# A helical minibinder against GINS complex subunit 2

The target was GINS complex subunit 2 from Strongyloides, possibly a single domain of the protein. The binder was a 68-residue minibinder with two helices joined by a loop.

Target sequence: MGIEECQFIAEQSLISFVPNFSAEEEEFCSAGLVKFEAGLPVEIPIWMASILKARSKGYIVAPNWLNAPSIEQFIQAEKKQFTFTKLPDNFFCISLILINKFKNDIENIDTIKILIQDLWDKRLSKMRSSLIKFFVQENISHVRINNITLFESCYVGPIIFTGSKNLDAIKKMLDNLTTTQPVVF

Starting design: MIPEEILEKLDESAEQYISQAAQAIYQFSNSDDPDLAEIFEEEFKYRKEVFKRRVRKLRAEIAEEEED

In silico complex, binder last:
């Protein structure tokens, strides 16, 4: 399991895109009909927006949660409890894609990067504690943690699926993972 | 989330991608900028091959875990 699979899934998420061109709606595409009108927002998959952005065919409108106030609220909610708080679907994967491919469409990008990193680091610390706790309860092979994102599941998945029976091995694998494959926003 | 659930999400995402890419290729072939259709067609071919490789890799990882 890899981060790339998480990104492929996340790229199917819809995003608001403002084209600089026009193209008519196609009648056979009734379930997902899309009309491009220059200057008017349209909801399209992120993978499509990426192709169009790379060819200078428009710009995105960032999701309503990708701003400093919203991310600060997520951080504060995360600090108030030991369990995981709910985040928007594909939060970390979408954030990575938008920061890397659409940075000039996002206001306050440097602040947003710092805040997302803070949220990730806090949740990573919780994942470490939760995995250790499940090992102590001898339930590590059946771990299911509520409200973790797909990105997080893919990141720690190899540790869960190795089936280690040694607490020190679990801790070493987590330390090795975060040292050799850090996630940077 | 278990590996089978991730594979199901990948299959669903692949079906959505194929449908959306076919729509975009057709729509842009009839637009004011027909070069977009060629761009999406090339991207579709590339991502389809990448997707096939990754699904094979994930299925192999699941099979290894079941041997234990």
């Amino acid at each position: 399991m890899g981060i790339e699979e998480c990104q492929f899934i996340a790229e199917q998420s819809l995003i608001s895109f403002v084209p600089n061109f026009s193209a008519e709606e196609e009648e056979f595409c009734s379930a997902g009909l899309v009309k491009f009108e220059a200057g008017l927002p349209v909801e399209i998959p992120i993978w499509m927006a990426s192709i169009l952005k790379a060819r200078s065919k428009g710009y995105i409108v960032a999701p309503n949660w990708l701003n400093a106030p919203s991310i600060e609220q997520f951080i504060q909610a995360e600090k108030k409890q030991f369990t995981f708080t709910k985040l928007p679907d594909n939060f970390f994967c979408i954030s990575l894609i938008l920061i890397n491919k659409f940075k000039n469409d996002i206001e306050n990008i440097d602040t947003i990067k710092i805040l997302i990193q803070d949220l990730w680091d806090k949740r990573l610390s919780k994942m470490r504690s939760s995995l250790i706790k499940f090992f102590v309860q001898e339930n590590i092979s059946h771990v299911r943690i509520n409200n973790i994102t797909l990105f997080e599941s893919c990141y720690v998945g190899p540790i869960i699926f190795t089936g280690s029976k040694n607490l020190d091995a679990i801790k070493k694998m987590l330390d090795n993972l975060t040292t050799t494959q850090p996630v940077v926003f | 989330m278990i590996p089978e659930e991730i594979l199901e999400k990948l299959d669903e995402s692949a079906e959505q991608y194929i449908s959306q890419a076919a729509q975009a290729i057709y729509q842009f072939s009839n637009s004011d900028d027909p070069d977009l259709a060629e761009i999406f067609e090339e991207e579709f071919k590339y991502r389809k091959e990448v997707f096939k490789r990754r699904v094979r890799k994930l299925r192999a990882e699941i099979a290894e875990e079941e041997e234990d």

All structures here were modelled, and every verdict on binding is a prediction drawn from those models rather than a measurement.

Near the binder's termini, its Ile6, Leu10, Ser13 and Phe51 lay against a patch formed by target Met1, Glu5, Phe8, Ile9 and Leu150. In the middle, binder Tyr17, Gln20, Ala21 and Phe40 gathered around target Trp47. Toward the loop, binder Phe28 and Leu36 covered target Phe21, Phe36 and Leu52. Salt bridges joined binder Glu5, Asp33, Arg47 and Arg54 to target Arg144, Lys57, Glu11 and Glu4, respectively.

A script chose the mutations and applied each set to the running best, initially the starting design.

## S13L/Q27K

In terms of predicted binding, S13L/Q27K made the binder far inferior to the starting design. Binder Ser13 had sat against target Phe8 and Ile9, while binder Gln27 had hydrogen-bonded to the backbone of target Glu24 and Val34. The mutant could not be placed reliably. Leucine may have crowded the serine's site, or lysine may have been a poor substitute for the amide.

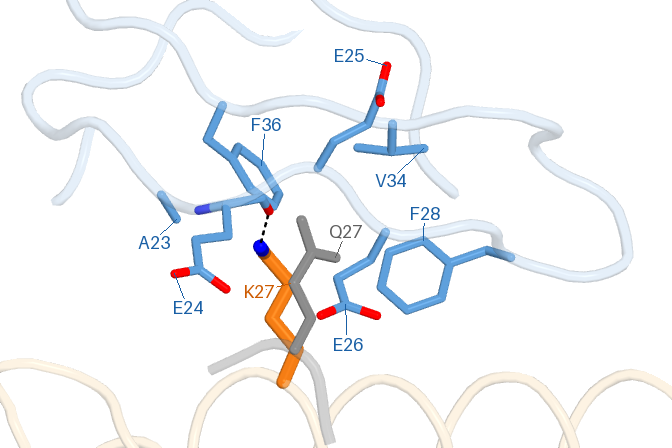
Q27K near target Glu24, Glu26, Val34 and Phe36, with the old side chain gray, the new one orange and target residues blue. Throughout, dashed lines are the polar contacts of just the one model drawn; some don't hold up in repeat predictions, and the text doesn't count them.

## S13K/S31E

Introduced into the starting design, S13K/S31E produced a large loss in computed binding. Both serines had touched nonpolar side chains: target Phe8 and Ile9 for binder Ser13, and target Ala23 for Ser31 in the binder's loop. No dependable complex emerged, but long, charged residues plausibly suited these sites poorly. Both mutations were dropped.

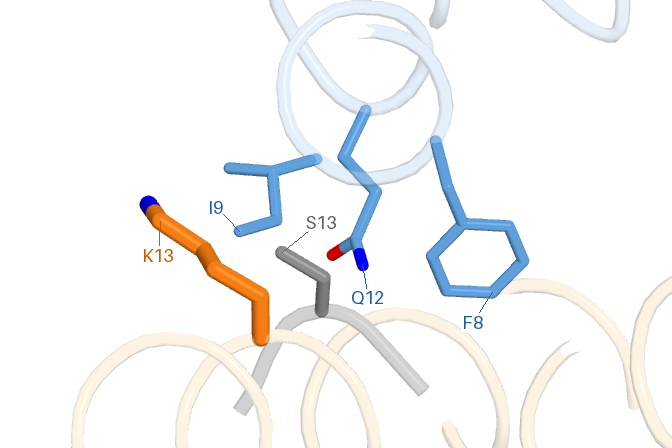
S13K beside target Phe8, Ile9 and Gln12.

## L10K/A21I

With L10K/A21I, the binder was predicted to grip the target far worse. On the first helix, Leu10 had rested on target Glu5 and Ile9, and Ala21 on target Trp47. The mutant's position was uncertain. A charge in place of the leucine, or a branched side chain where only a methyl group had met the indole ring, could each have disturbed the fit.

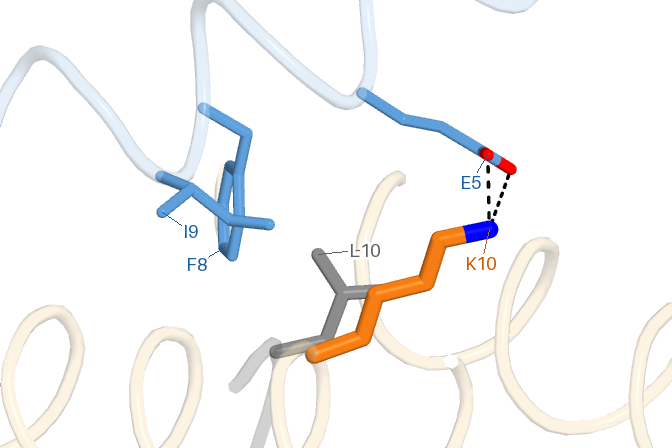
L10K beside target Glu5, Phe8 and Ile9.

## E5N/A21K

The E5N/A21K mutant looked, in the model, like a much worse binder than the starting design. Asparagine removed the charge with which binder Glu5 had paired with target Arg144, and lysine enlarged binder position 21 next to target Trp47. This second failure involving Ala21 suggested limited room there, although neither mutant changed that residue alone or gave a trustworthy structure.

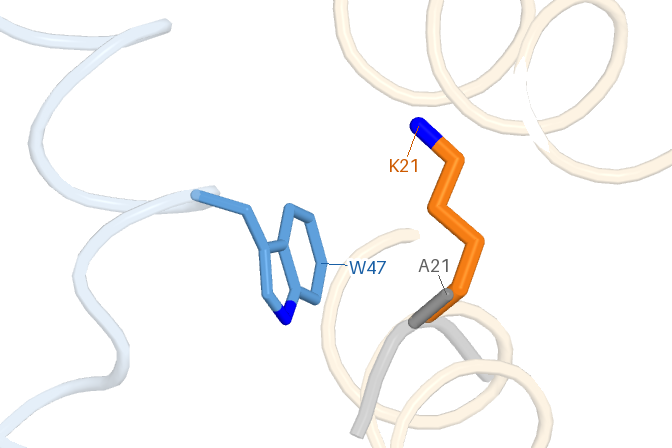
A21K next to target Trp47.

## L10I/E65L

L10I/E65L presumably left the binder on par with the starting design in predicted binding, and it was not carried forward. Binder Ile10 met target Glu5 and Ile9 just as leucine had, and binder Leu65 took over the glutamate's contact with target Phe161. Position 10 apparently tolerated a different shape when the side chain stayed aliphatic.

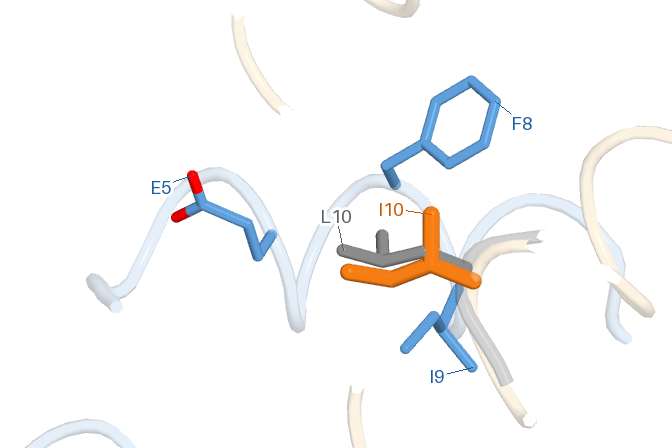
L10I with target Glu5, Phe8 and Ile9.

## Q20M/Q23M/E61W

Introducing Q20M/Q23M/E61W produced a loss in modelled binding. Binder Gln20 had lain against target Pro45 and hydrogen-bonded to target Trp47, and binder Glu61 had bonded to the backbone of target Met1. Binder Gln23 had only grazed the target. Giving up polar partners for hydrophobic bulk may have been the cost, but the mutant's placement was too uncertain to confirm this.

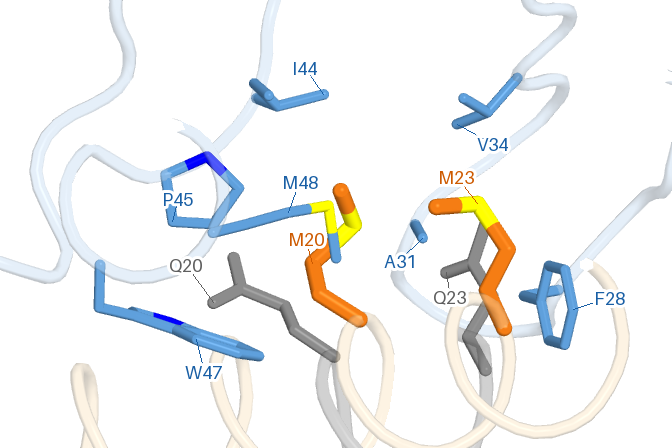
Q20M and Q23M near target Phe28, Val34, Pro45 and Trp47.

## R47E/K57R

With R47E/K57R, the binder was expected to hold the target better, and it became the running best. Binder Arg47 had formed a salt bridge with target Glu11, whereas Glu47 made no lasting contact. Binder position 57 had no steady partner as either lysine or arginine, and binder Arg54 lost its packing against target Glu4. These contacts did not explain the gain.

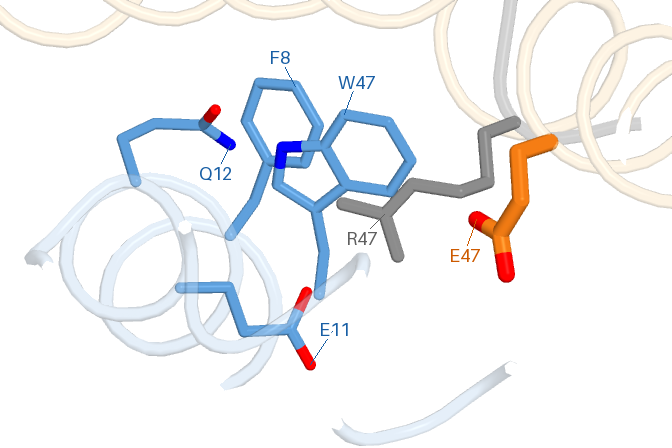
R47E near target Phe8, Glu11, Gln12 and Trp47.

## Q27I/R54Y

The Q27I/R54Y mutant was modelled as a better binder than the running best, and both mutations were kept. Binder Ile27 gave up the glutamine's backbone hydrogen bonds and settled against target Glu26, Phe28 and Phe36. Binder Tyr54 exchanged a salt bridge to target Glu4 for packing and a hydrogen bond with target Glu5.

Binder Gln20 also found new hydrogen bonds, to target Ser30 and the backbone of Cys29. An aliphatic residue beside two aromatic rings is a plausible source of improvement, but the credit could not be divided between the mutations.

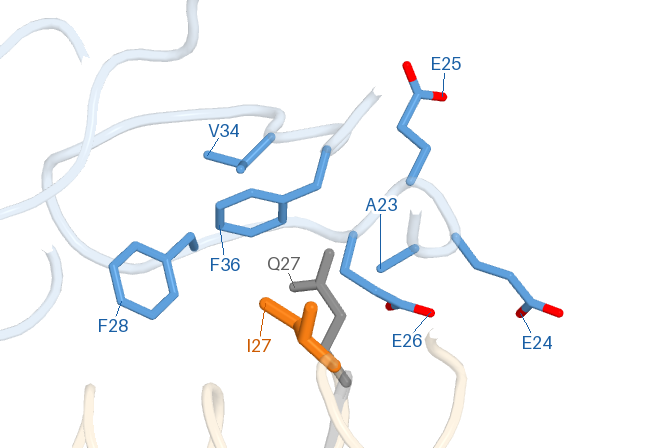
Q27I among target Glu26, Phe28, Val34 and Phe36.

## D33E/E42K

In computed binding, D33E/E42K made the design far inferior to the running best. Binder Glu33 preserved the aspartate's salt bridge to target Lys57, and binder position 42 had no steady contact before or after. Farther away, binder Gln20 lost hydrogen bonds to target Cys29 and Trp47, while contacts with target Met1 and Leu52 appeared. Nothing at the mutated sites themselves accounted for so large a drop.

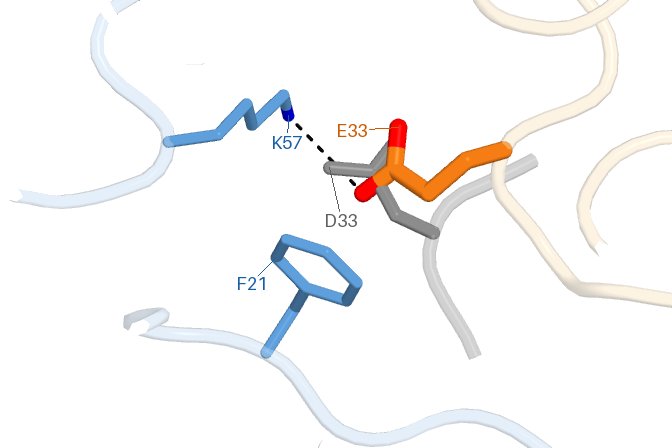
D33E beside target Phe21 and Lys57.

## L10E/F44W

Placed in the running best, L10E/F44W caused a large loss of predicted binding. Binder Leu10 had touched target Met1, Glu5 and Ile9, and binder Phe44 had touched target Trp47. No reliable arrangement was found for the mutant. Glutamate would have put a negative charge in a partly nonpolar site beside target Glu5, though the larger ring at binder position 44 may also have interfered.

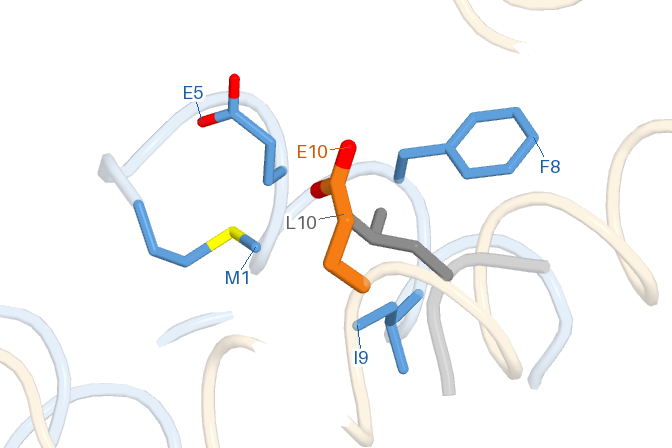
L10E near target Met1, Glu5, Phe8 and Ile9, with the mutant laid onto the earlier design's pose.

## L10K/Y17M

With L10K/Y17M, the modelled grip on the target was far weaker. Binder Leu10 again gave way to a charge, and binder Tyr17 lost the ring that had met target Phe8 and Trp47. The complex could not be modelled with confidence. Charges of either sign at position 10 had now accompanied failure while isoleucine had not, suggesting a need for hydrophobicity, although a second mutation was always present.

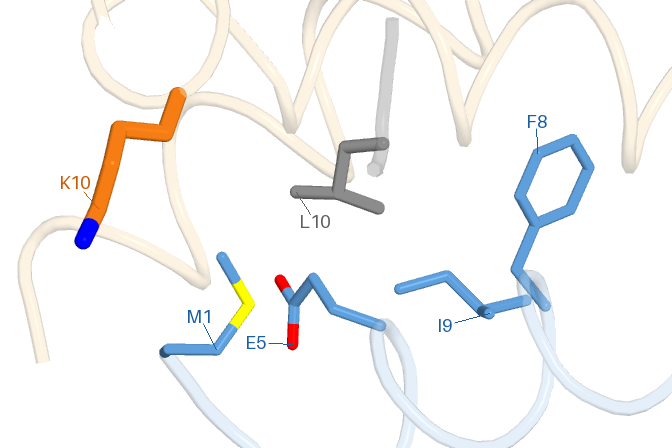
L10K superimposed on the earlier design's pose, with target Met1, Glu5, Phe8 and Ile9.

## D33E/E47R/L58N

The D33E/E47R/L58N mutant looked like a better binder in the prediction and became the running best. Restored on the second helix, Arg47 regained its salt bridge to target Glu11, lay against target Phe8 and Trp47, and hydrogen-bonded to the Phe8 backbone. Arginine suits such a site because it can both lie along aromatic rings and pair with an acid.

Binder Asn58 hydrogen-bonded to target Glu5, where leucine had lacked a steady partner, and binder Glu33 kept the bridge to target Lys57. The whole binder also shifted, bringing its Ile2 onto target Ser153 and its Glu5 onto target Leu150. Since removing Arg47 had earlier accompanied a gain, and D33E a loss, their value probably depended on the pose and the other mutations.

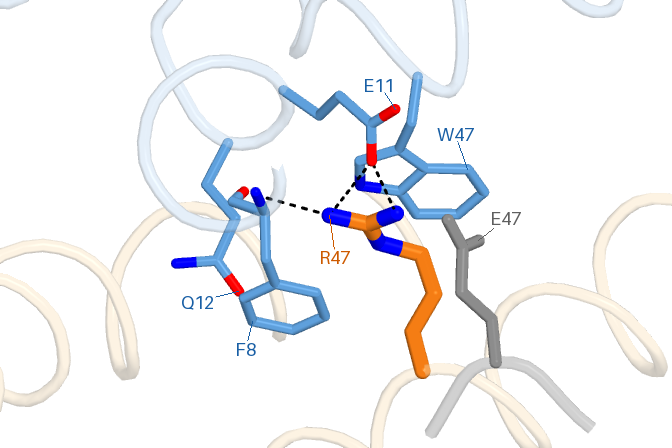
E47R with target Phe8, Glu11, Gln12 and Trp47, the old binder laid onto the new pose.

## F28E/F51I

F28E/F51I left predicted binding far below that of the running best. Binder Phe28 had occupied a hydrophobic patch of target Phe21, Phe36 and Leu52, and binder Phe51 had leaned on target Phe8. The mutant had no convincing placement. Burying a carboxylate in that patch would be costly, although the lost ring at position 51 may have contributed.

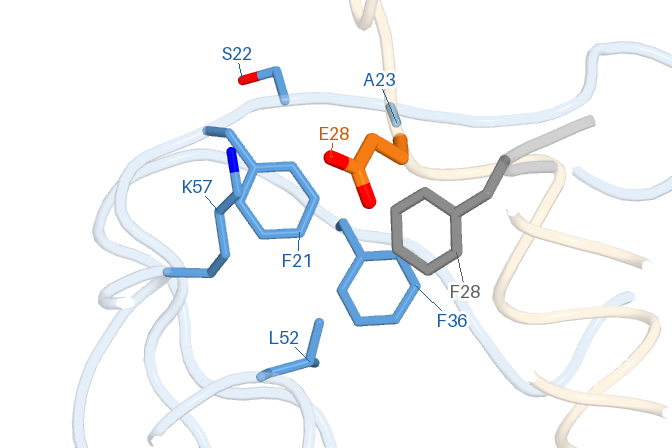
F28E near target Phe21, Phe36 and Leu52, with the mutant overlaid on the earlier design's pose.

## K9F/R47H

Introduced into the running best, K9F/R47H produced a steep fall in expected binding. Binder Lys9 had touched target Ile9, and binder Arg47 had engaged target Phe8, Glu11 and Trp47. Histidine, shorter and mostly neutral, was unlikely to reproduce the network that arginine made in the shifted pose. Without a reliable structure, the phenylalanine's part remained unknown.

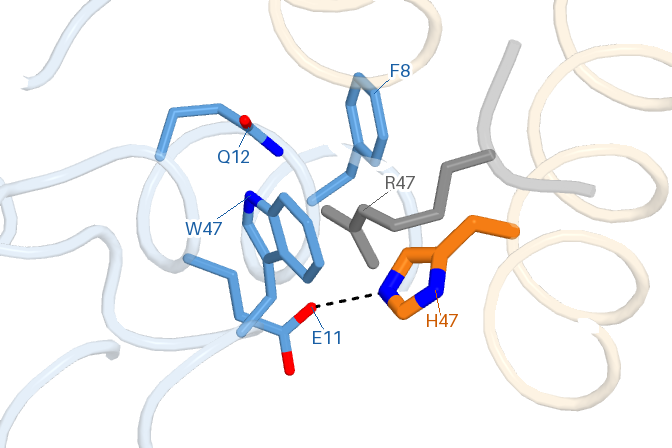
R47H beside target Phe8, Glu11, Gln12 and Trp47.

## F28L/F40L

With F28L/F40L, the binder was computed to grip the target better, and the pair was carried forward. Binder Leu28 stayed on target Phe21 and Phe36 but no longer reached Leu52. Binder Leu40 retained target Met48 and Ile51 while releasing Trp47 and Leu52.

Elsewhere, binder Ala24 gained target Met48, Gln20 gained target Leu14 and Lys9 gained target Leu150, although some contacts lapsed, including that of binder Ala21 with target Trp47. Smaller side chains that were still hydrophobic may have let the helices seat more comfortably.

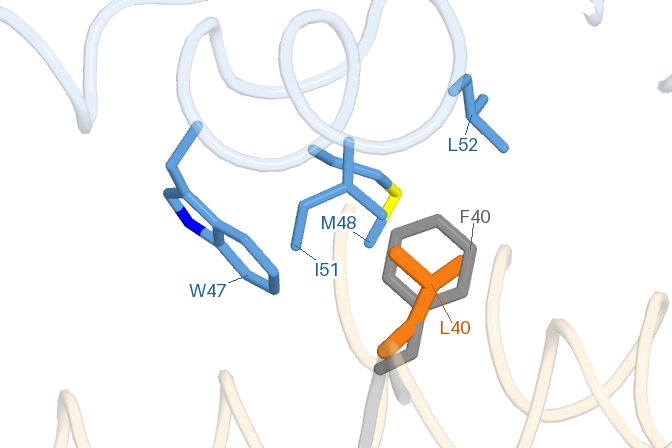
F40L against target Trp47, Met48, Ile51 and Leu52.

## I6L/K9Q/Q20P

The I6L/K9Q/Q20P mutant was predicted to be a worse binder than the running best. Binder Leu6 kept target Leu150 but traded target Glu5 for Met1, and binder Gln9 only brushed the lysine's former partners. Binder Pro20 still touched target Leu14 but lost both target Val34 and the hydrogen bond to the target's Glu43 backbone. Proline, which lacks a backbone amide hydrogen, may also have strained the first helix.

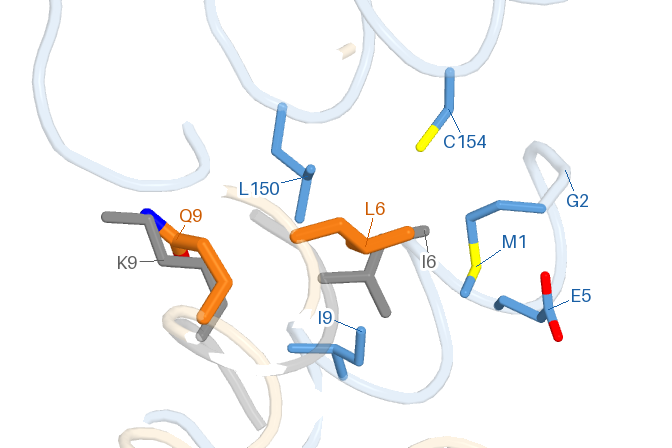
I6L and K9Q near target Met1, Glu5, Ile9 and Leu150.

## K9Q/L36E

In modelled binding, K9Q/L36E was on par with the running best, and it was not adopted. Binder Glu36 maintained the leucine's contacts with target Leu52 and Lys57 and added salt bridges to target Arg55 and Lys57. However, binder Gln9 lost target Leu150, and binder Ile25 lost target Met48. Gains and losses may have cancelled, or the salt bridges may have barely repaid the cost of shedding water.

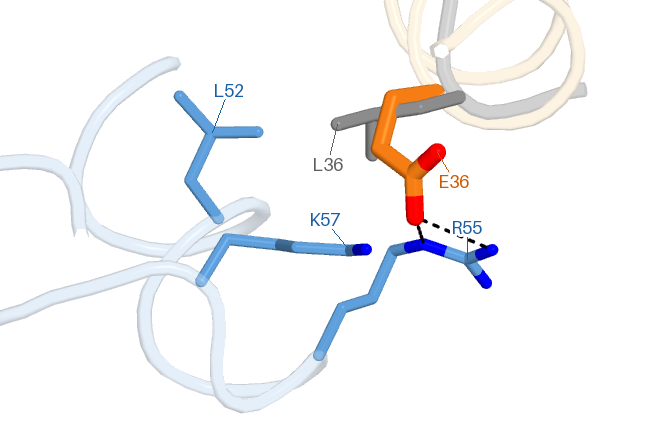
L36E with target Leu52, Arg55 and Lys57.

## I2L/Y54F

Introducing I2L/Y54F produced no net change in predicted binding, so the running best stood. Binder Leu2 kept target Ser153 and exchanged target Phe161 for Cys154. Binder Phe54 lay against target Glu4, Glu5 and Phe8 as tyrosine had, suggesting that the hydroxyl mattered little in this pose.

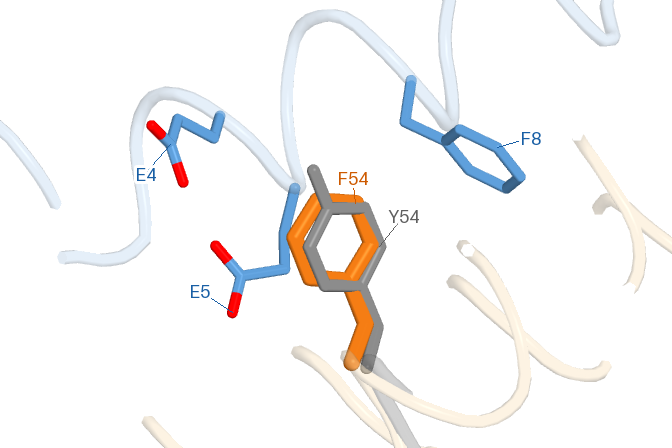
Y54F against target Glu4, Glu5 and Phe8.

## The final design

The best design overall was the one reached with F28L/F40L. It differed from the start by Q27I/F28L/D33E/F40L/R54Y/K57R/L58N, had a confidently modelled interface, and was predicted to bind far better.

Final sequence: MIPEEILEKLDESAEQYISQAAQAIYILSNSDEPDLAEILEEEFKYRKEVFKRYVRRNRAEIAEEEED

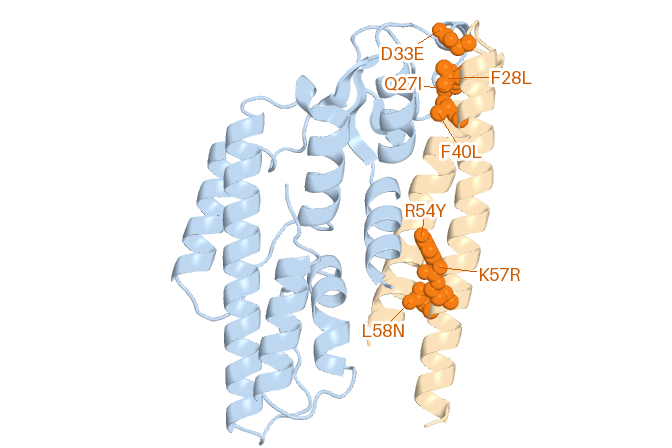
The whole final complex, with the target pale blue, the binder pale orange and side chains that differ from the start as orange spheres.

## What this target wants from a binder

The predictions favored hydrophobic side chains of moderate size along the interface. Binder position 10 suited leucine or isoleucine beside target Ile9. Binder Ile27 and Leu28 covered target Val34, Phe21 and Phe36, and binder Leu40 covered target Met48 and Ile51. At positions 28 and 40, a pair of leucines outperformed a pair of phenylalanines. Aromatic rings remained at binder position 44, on target Trp47, and at 51 and 54, on target Phe8.

The favored polar residues had specific partners. Binder Arg47 paired with target Glu11, Arg57 with target Glu4 and Glu5, and Glu33 with target Lys57. Binder Asn58 hydrogen-bonded to target Glu5, and binder Gln20 and Gln23 to the target's backbone.

The predictions disfavored mutants with a charge at binder position 10 or 28, larger residues at 13 or 21 in the starting pose, methionine or proline at 20, or histidine at 47. Because every mutant combined changes, each of these preferences is an inference.